# Side-chain changes in an antibody Fv against a DUF1508 protein

The target was a DUF1508 domain-containing protein from *Fodinibius*.

Target sequence: MSKANKSLEEYYKIGNYRGFYKIREHTYKLSAKTHLTFSNGEKELFASGQFKEEALQKMFVKIDSYLSEQESSKSDSKSIQNSK

Starting Fv, numbered sequentially along each chain: VH: QVQLQQSDAELVKPGASVKISCKASGYTSNIDVFHWVKQKPEQGLEWIGYIFERVPYRKYNEKFKGKATLTADKSSSTAYMQLNSLTSEDSAVYFCKMEGTNYWGQGTTLTVSS VL: DIVMTQSQKFMSTSLGNRVSVTCKASQNVDELLAWFQQKPGQSPKTLIYSASNRASGVPDRFTGSGSGTDFTLTINNVQSEDLAEYFCQQVYKVPDTFGGGTKLEIK

Co-folded model of the target and the binder:
Amino acid sequence: MSKANKSLEEYYKIGNYRGFYKIREHTYKLSAKTHLTFSNGEKELFASGQFKEEALQKMFVKIDSYLSEQESSKSDSKSIQNSK
Amino acid sequence: QVQLQQSDAELVKPGASVKISCKASGYTSNIDVFHWVKQKPEQGLEWIGYIFERVPYRKYNEKFKGKATLTADKSSSTAYMQLNSLTSEDSAVYFCKMEGTNYWGQGTTLTVSS
Amino acid sequence: DIVMTQSQKFMSTSLGNRVSVTCKASQNVDELLAWFQQKPGQSPKTLIYSASNRASGVPDRFTGSGSGTDFTLTINNVQSEDLAEYFCQQVYKVPDTFGGGTKLEIK
């Protein structure tokens, strides 16, 4: 089972992905195209896919990238604060 | 069928605060996001923000940060918007709308008068 | 922010005619565009969501079309009760911005 399928299974079980909750889902019936908005209370991320599971997988990648950037920024900021 | 019932019209003095309510009744499974919209007379609609009631996440249009405060009471299915430091520019009709539905509240008219 | 432009502020027509209300987005919003009708003294009513899907209870004479940046609301066989203002709104990216509105008059 791929890493993407494992993340989908966990999302459906828990109801969020790493603190991000789905606040909007739009699906155009004729195309099955899906647009998602997720939020963690500070940041809104959006992703689109040709179908719901593709959109979810793209969203998880965006969430992972965002959180990675936040962890790097926290480390840098902590170093700067300590040097004050 | 979902119904959104907003609180009654308000007439207030400049500098005061008001709290407008929006109660959802009827069907509401899995609908946790309330949006707020401002309409000045003879003008367009401005999006104020949303509140995600279940995990109280909020987002404000930058224009309304510090002006509006969004809260919710999960037990009563009611969303609230407080408007602070009122001026005549805040005189408008305010609507709530539930995400994922076609239902709008009936609107709450706010008049700020010296 | 995504700017929504309705270039026609006022339109005038006669009963039975066909009118088209246009809406342009400053950047791609895919199909995530809604149309609302607001009659004098009333709250907005959703006519169209996802660019082309009629909301429940909306007559077949209302149709929506377009994707990306250019959208059209078409009203066929205009009736007297269609006297209203019509707004578009993108729901692609927060903040969910509205067009300026188009007022339809019936001669």
């Amino acid at each position: 089972m791929s890493k993407a399928n494992k993340s989908l299974e966990e999302y459906y079980k828990i109801g969020n992905y790493r603190g991000f909750y789905k606040i909007r889902e739009h699906t155009y019936k004729l195309s099955a195209k899906t647009h998602l908005t997720f939020s963690n209370g500070e940041k809104e991320l959006f992703a689109s896919g040709q179908f719901k599971e593709e959109a979810l997988q793209k969203m998880f990648v965006k969430i992972d990238s965002y959180l990675s950037e936040q962890e790097s920024s926290k480390s840098d900021s902590k170093s700067i604060q300590n040097s004050k | 069928q979902v119904q959104l019932q907003q609180s009654d019209a308000e007439l207030v003095k400049p500098g005061a605060s008001v709290k407008i309510s929006c109660k959802a009744s009827g069907y509401t499974s899995n609908i946790d996001v309330f949006h707020w919209v401002k309409q000045k007379p003879e003008q367009g609609l401005e999006w104020i923000g949303y509140i995600f009631e279940r995990v109280p996440y909020r987002k404000y249009n930058e224009k309304f940060k510090g002006k509006a405060t969004l809260t919710a009471d999960k037990s009563s299915s009611t969303a609230y918007m407080q408007l602070n430091s009122l001026t005549s520019e805040d005189s408008a009709v305010y609507f709530c709308k539930m995400e994922g539905t076609n239902y709008w509240g009936q609107g709450t008219t706010l008049t700020v008068s010296s | 922010d995504i700017v929504m432009t309705q270039s026609q502020k006022f339109m005038s027509t006669s009963l039975g005619n066909r009118v088209s209300v246009t809406c342009k987005a400053s950047q791609n919003v895919d199909e995530l565009l809604a149309w609302f009708q607001q009659k004098p003294g009333q709250s907005p009513k959703t006519l169209i969501y996802s660019a082309s899907n009629r909301a429940s209870g909306v007559p077949d004479r209302f149709t929506g079309s377009g994707s990306g940046t250019d959208f059209t609301l078409t009203i066929n066989n205009v009736q007297s009760e269609d006297l209203a203002e019509y707004f578009c709104q993108q729901v692609y990216k927060v903040p969910d911005t509205f067009g300026g509105g188009t007022k339809l008059e019936i001669k």

Binding was never measured; all structures and outcomes described here came from prediction.

## CDR-L3 and the heavy-chain loops

The light-chain V91D variant was predicted to be far less able to bind than the template (the best design so far, initially the starting Fv). In CDR-L3, V91 had rested against target H26 and made a backbone hydrogen bond to target R24. The variant could not be placed reliably, perhaps because a carboxylate is costly to bury here.

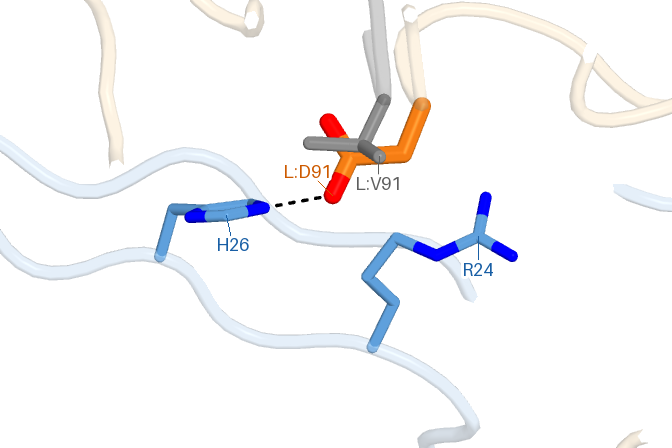
Light-chain V91D beside target R24 and H26, with the old side chain gray, the new one orange and target residues blue. Throughout, dashed lines are the polar contacts of just the one model drawn; the text follows the consensus of the predictions, so the two can differ.

One would expect the variant combining heavy-chain Y57F and light-chain S50G to bind about as tightly as the template. In CDR-H2, F57 kept tyrosine's contacts with target S39, N40 and G41, exchanged Y21 for I23, and lacked the hydroxyl to bond with the G19 backbone. Light-chain position 50 remained peripheral. Heavy-chain K59 also lost its salt bridge to target E44, so these polar links appeared dispensable or compensated.

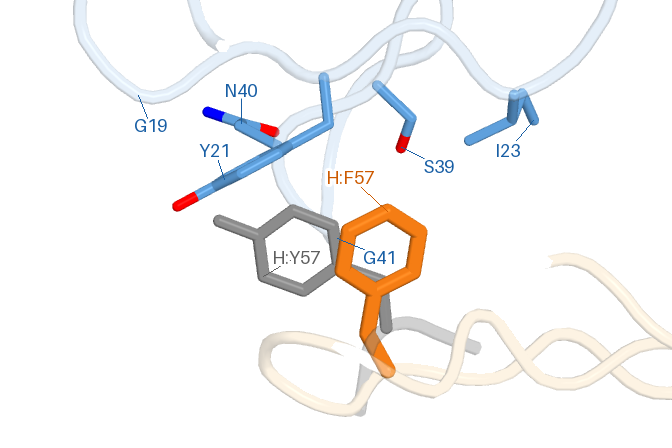
Heavy-chain Y57F with target G19, Y21, I23, S39, N40 and G41.

With heavy-chain V33F and light-chain Y92G, predicted recognition of the target was far poorer. V33, in CDR-H1, had contacted target I23, while Y92 only grazed target T37 and F46. No dependable complex emerged. Phenylalanine may have crowded I23, or glycine may have loosened CDR-L3; neither change was tested alone.

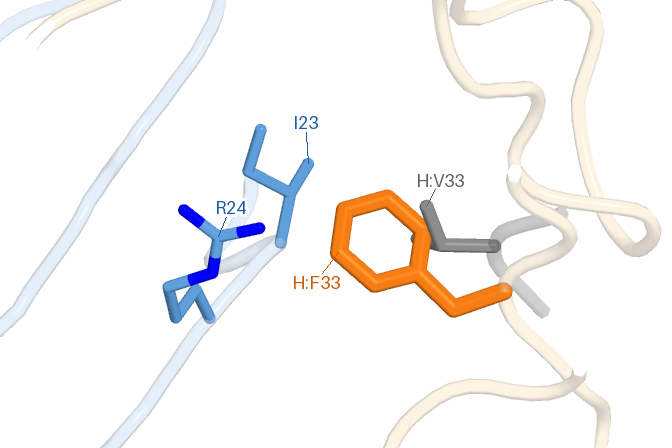
Heavy-chain V33F, laid onto the template's pose, with target I23 and R24.

The heavy-chain F52Y variant was predicted to be less able to bind. Both rings lay against target Y21 and I23, so the contacts did not explain the loss. The added hydroxyl may have been unwelcome on this largely nonpolar patch.

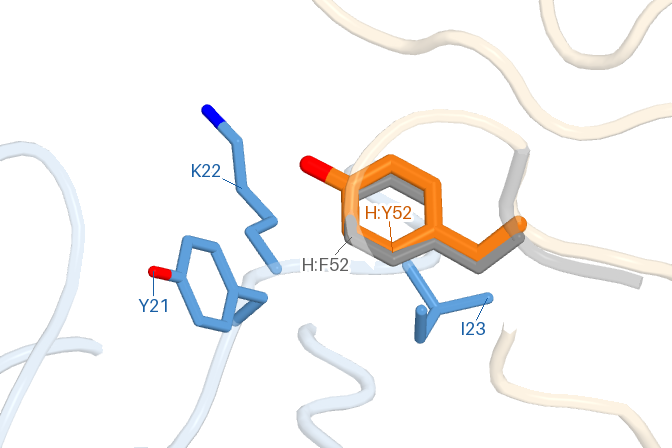
Heavy-chain F52Y with target Y21, K22 and I23.

One would expect the heavy-chain Y57I variant to bind about as tightly as the template. Isoleucine gave up the hydrogen bond to target G19 but still covered Y21, S39, N40 and G41, suggesting that an aromatic ring was unnecessary. The starting Fv remained the template.

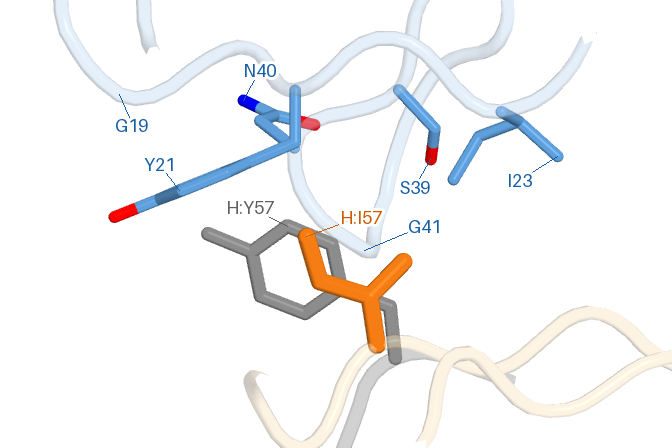
Heavy-chain Y57I with target G19, Y21, I23, S39, N40 and G41.

## The light-chain loops

In the light-chain D30E variant, modelled recognition was essentially intact. The longer CDR-L1 side chain traded contact with target H35 for a hydrogen bond to Y28 and a salt bridge with K33. Such bonds may barely repay the cost of displacing water, and the change was not kept.

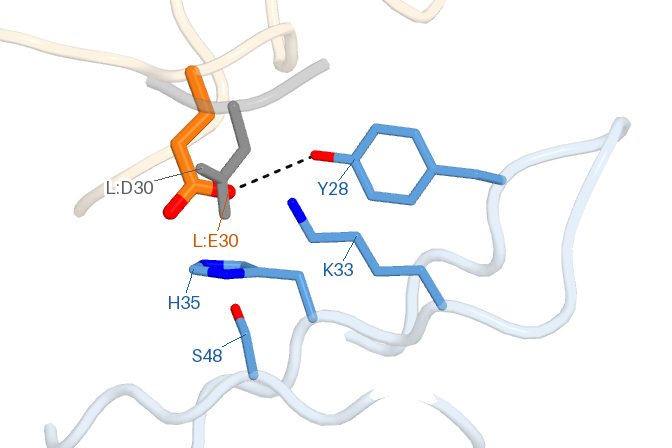
Light-chain D30E with target Y28, K33, H35 and S48.

The variant carrying light-chain E31W and K93R was predicted to be better able to bind. E31 had formed a salt bridge with target K33, whereas tryptophan spread across Y28, K33, T34 and H35. Arginine, like lysine, lay against target F46. Heavy-chain Y57 gained a hydrogen bond to the target N40 backbone, while heavy-chain Y50 lost its bond to S39 and K59 its salt bridge to E44. The broad indole surface was a plausible source of the gain, although the changes were not separated. Both entered the template.

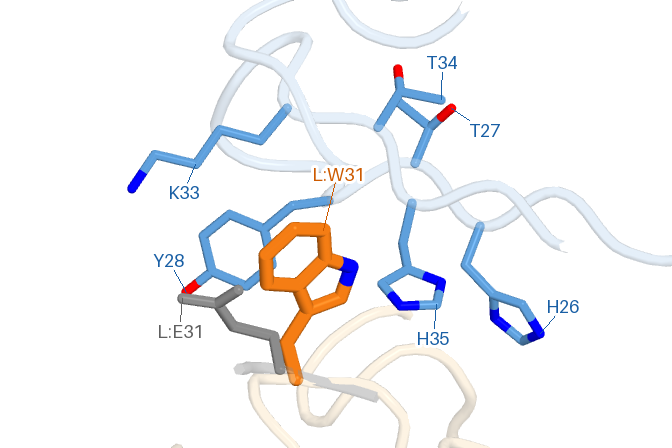
Light-chain E31W with target H26, T27, Y28, K33, T34 and H35.

One would expect the light-chain V91A and R93G variant to bind more weakly than this new template. Alanine preserved both the contact and the backbone hydrogen bond with target R24, but glycine left target F46 without its partner. That loss was the visible difference, though a smaller residue 91 or a more flexible loop could also have contributed.

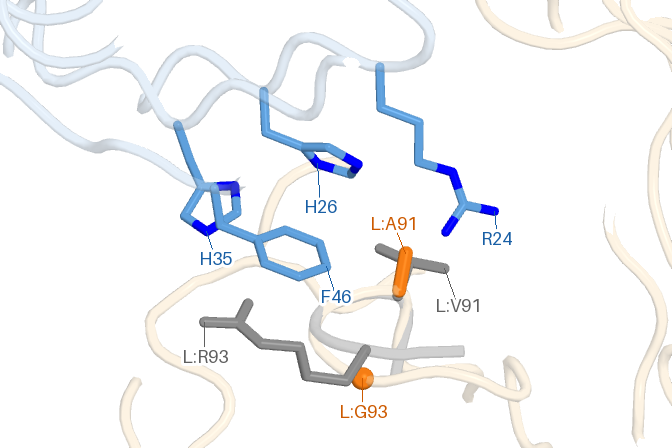
Light-chain V91A and R93G with target R24, H26, H35 and F46.

## CDR-H2 and the surrounding loops

With heavy-chain Y50H and light-chain W31F, predicted recognition was poorer. Y50 had leaned on target I23 and E44 and hydrogen-bonded to E44; histidine only brushed them. F31 kept target Y28, K33 and H35 and reached H26 and T27, but lost T34. Heavy-chain Y57 also shifted from target G19 and Y21 toward I23 and E44. Either smaller ring could have been responsible.

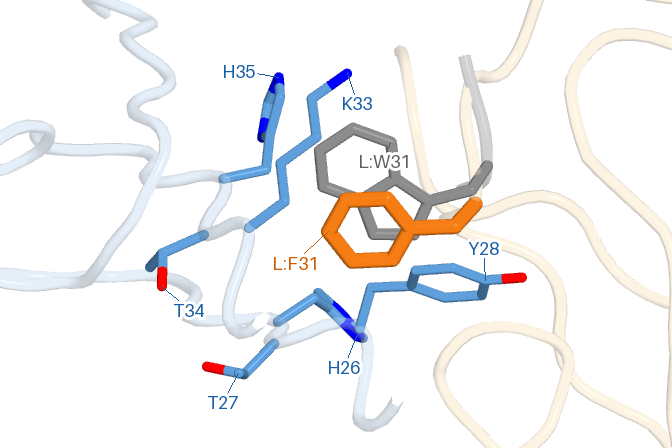
Light-chain W31F with target H26, T27, Y28, K33, T34 and H35.

The heavy-chain V55A and Y57N variant was predicted to be less able to bind. Alanine still touched target Y21. Asparagine replaced tyrosine's hydrogen bonds with new ones to the target S39 and G41 backbones, but no longer reached Y21, which also lost heavy-chain R54. Reduced cover of Y21 may have outweighed the new bonds.

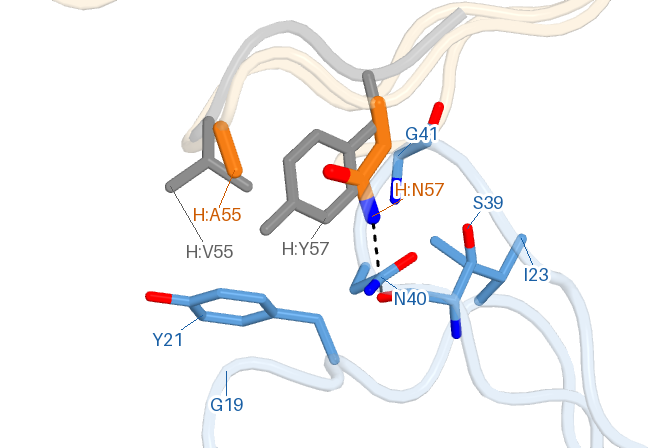
Heavy-chain Y57N and V55A with target G19, Y21, I23, S39, N40 and G41.

One would expect the variant with heavy-chain E99D and light-chain L32E to bind far more weakly. E99, in CDR-H3, had formed a salt bridge with target R24, and L32 had sat against target H26 and H35. The variant found no reliable binding position. Aspartate may have been too short for the bridge, or glutamate unsuitable in place of a nonpolar contact.

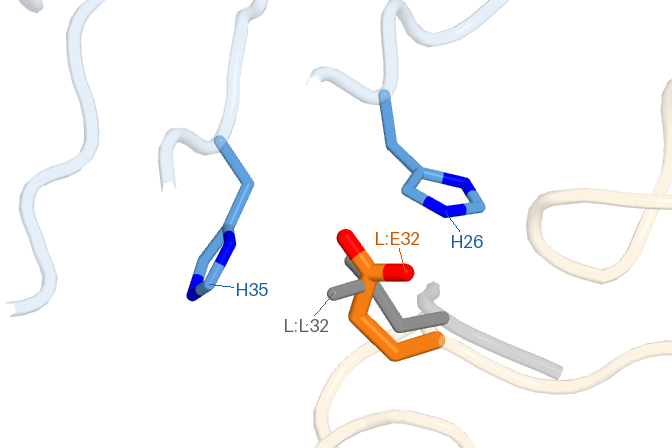
Light-chain L32E, laid onto the template's pose, with target H26 and H35.

In the heavy-chain Y50N variant, modelled recognition was poorer. Asparagine lost tyrosine's hold on target I23 and E44 and made no lasting contact. Heavy-chain V55 and P56 gained contacts around target G41, while Y57 lost Y21 and its bonds to G19 and N40. The large ring at position 50 thus seemed to help seat the whole loop.

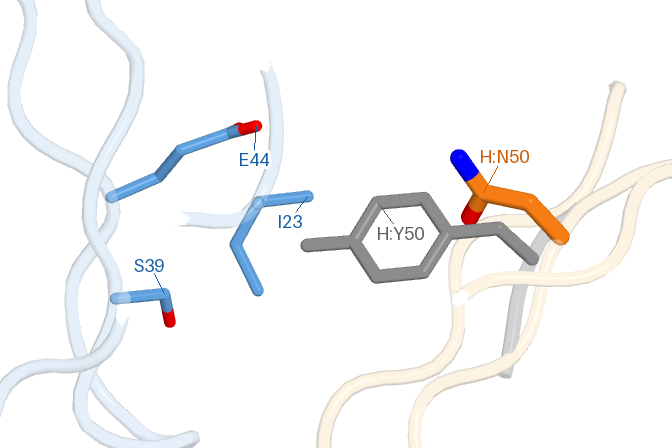
Heavy-chain Y50N with target I23, S39 and E44.

The heavy-chain Y57I variant, now built on the template containing light-chain W31 and R93, was predicted to be better able to bind. Isoleucine retained target Y21, S39, N40 and G41 while giving up the hydrogen bonds to G19 and N40, and heavy-chain R54 left Y21. These contacts did not explain the gain. The same change had earlier been neutral, so its value apparently depended on the rest of the Fv. It was carried forward.

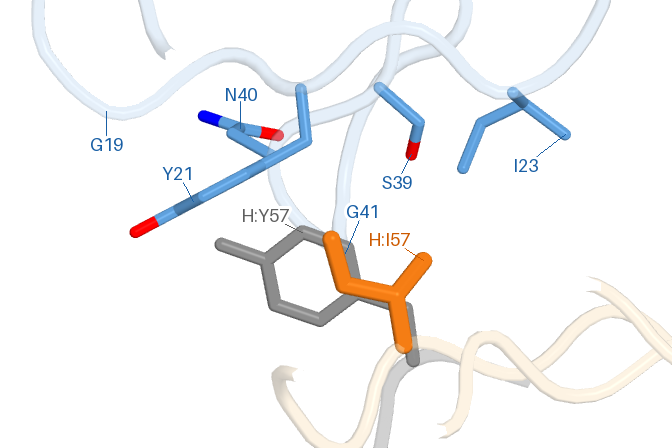
Heavy-chain Y57I with target G19, Y21, I23, S39, N40 and G41.

One would expect the heavy-chain Y50V variant to bind far more weakly than the updated template. Tyrosine had contacted target I23 and hydrogen-bonded to E44, and with valine no credible complex was obtained. Together with the histidine and asparagine variants, this suggested that the position needed tyrosine's size and reach, which neither polarity nor hydrophobicity alone replaced.

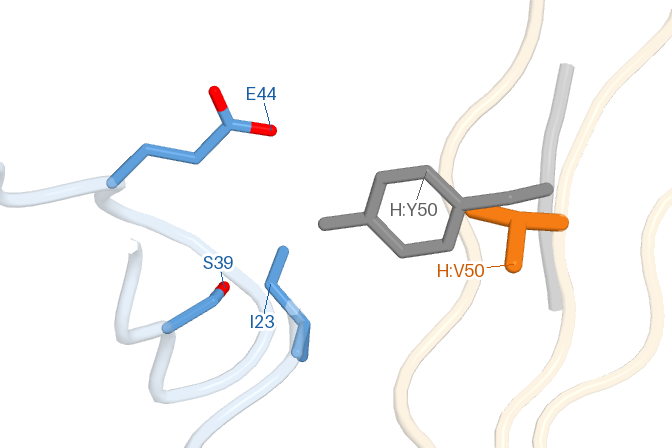
Heavy-chain Y50V with target I23, S39 and E44.

## CDR-L3 beside the target strands

In the light-chain V94F variant, predicted recognition was better. Valine had only skimmed target E44, whereas phenylalanine lay against R24, T37 and E44, probably filling vacant space over the strands. Heavy-chain K59 regained its salt bridge with E44, although hydrogen bonds from heavy-chain Y50 to E44 and from light-chain S50 to target H26 disappeared. The change was kept.

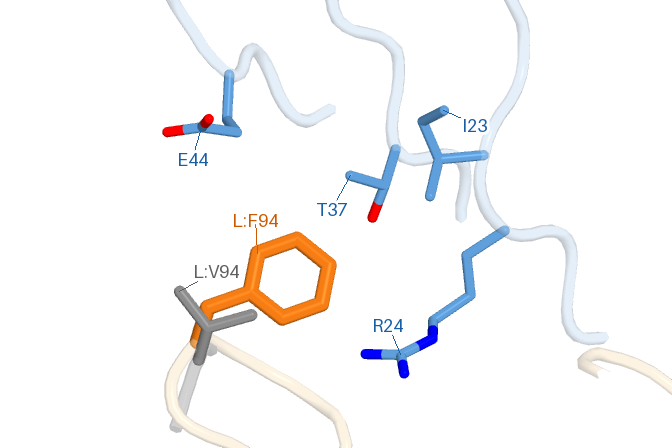
Light-chain V94F with target I23, R24, T37 and E44.

This was the best design overall, carrying heavy-chain Y57I and light-chain E31W, K93R and V94F. Its interface was modelled with confidence, and it was predicted to bind far better than the starting Fv.

Final sequence: VH: QVQLQQSDAELVKPGASVKISCKASGYTSNIDVFHWVKQKPEQGLEWIGYIFERVPIRKYNEKFKGKATLTADKSSSTAYMQLNSLTSEDSAVYFCKMEGTNYWGQGTTLTVSS VL: DIVMTQSQKFMSTSLGNRVSVTCKASQNVDWLLAWFQQKPGQSPKTLIYSASNRASGVPDRFTGSGSGTDFTLTINNVQSEDLAEYFCQQVYRFPDTFGGGTKLEIK

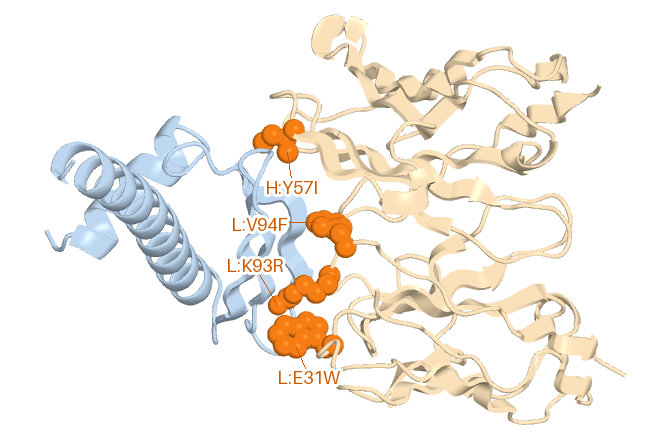
The final complex, with the target pale blue, the Fv pale orange and side chains differing from the start shown as orange spheres.

## What the target wants from a binder

The predictions favored nonpolar cover of target Y21 and I23, supplied by heavy-chain V33, Y50, F52, V55 and I57. Position 50 preferred tyrosine to every smaller residue tried, position 52 preferred phenylalanine to tyrosine, and position 57 needed no side-chain hydrogen bond.

Around target R24, the favored design kept salt bridges from heavy-chain E99 and light-chain D96, together with the backbone bond from a nonpolar light-chain V91. The light chain also supplied an aromatic residue at 94 over target R24, T37 and E44, tryptophan at 31 across Y28 and K33 to H35, leucine at 32 against H26 and H35, and a long side chain at 93 against F46.

The predictions argued against a smaller heavy-chain residue 50 and against aspartate at light-chain 91. On the evidence of paired changes only, they also discouraged enlarging heavy-chain V33, shortening heavy-chain V55 or E99, asparagine at heavy-chain 57, an acid at light-chain 32, and glycine in CDR-L3. Extra polar bonds did not by themselves improve predicted binding, whereas well-fitted nonpolar side chains featured in every gain.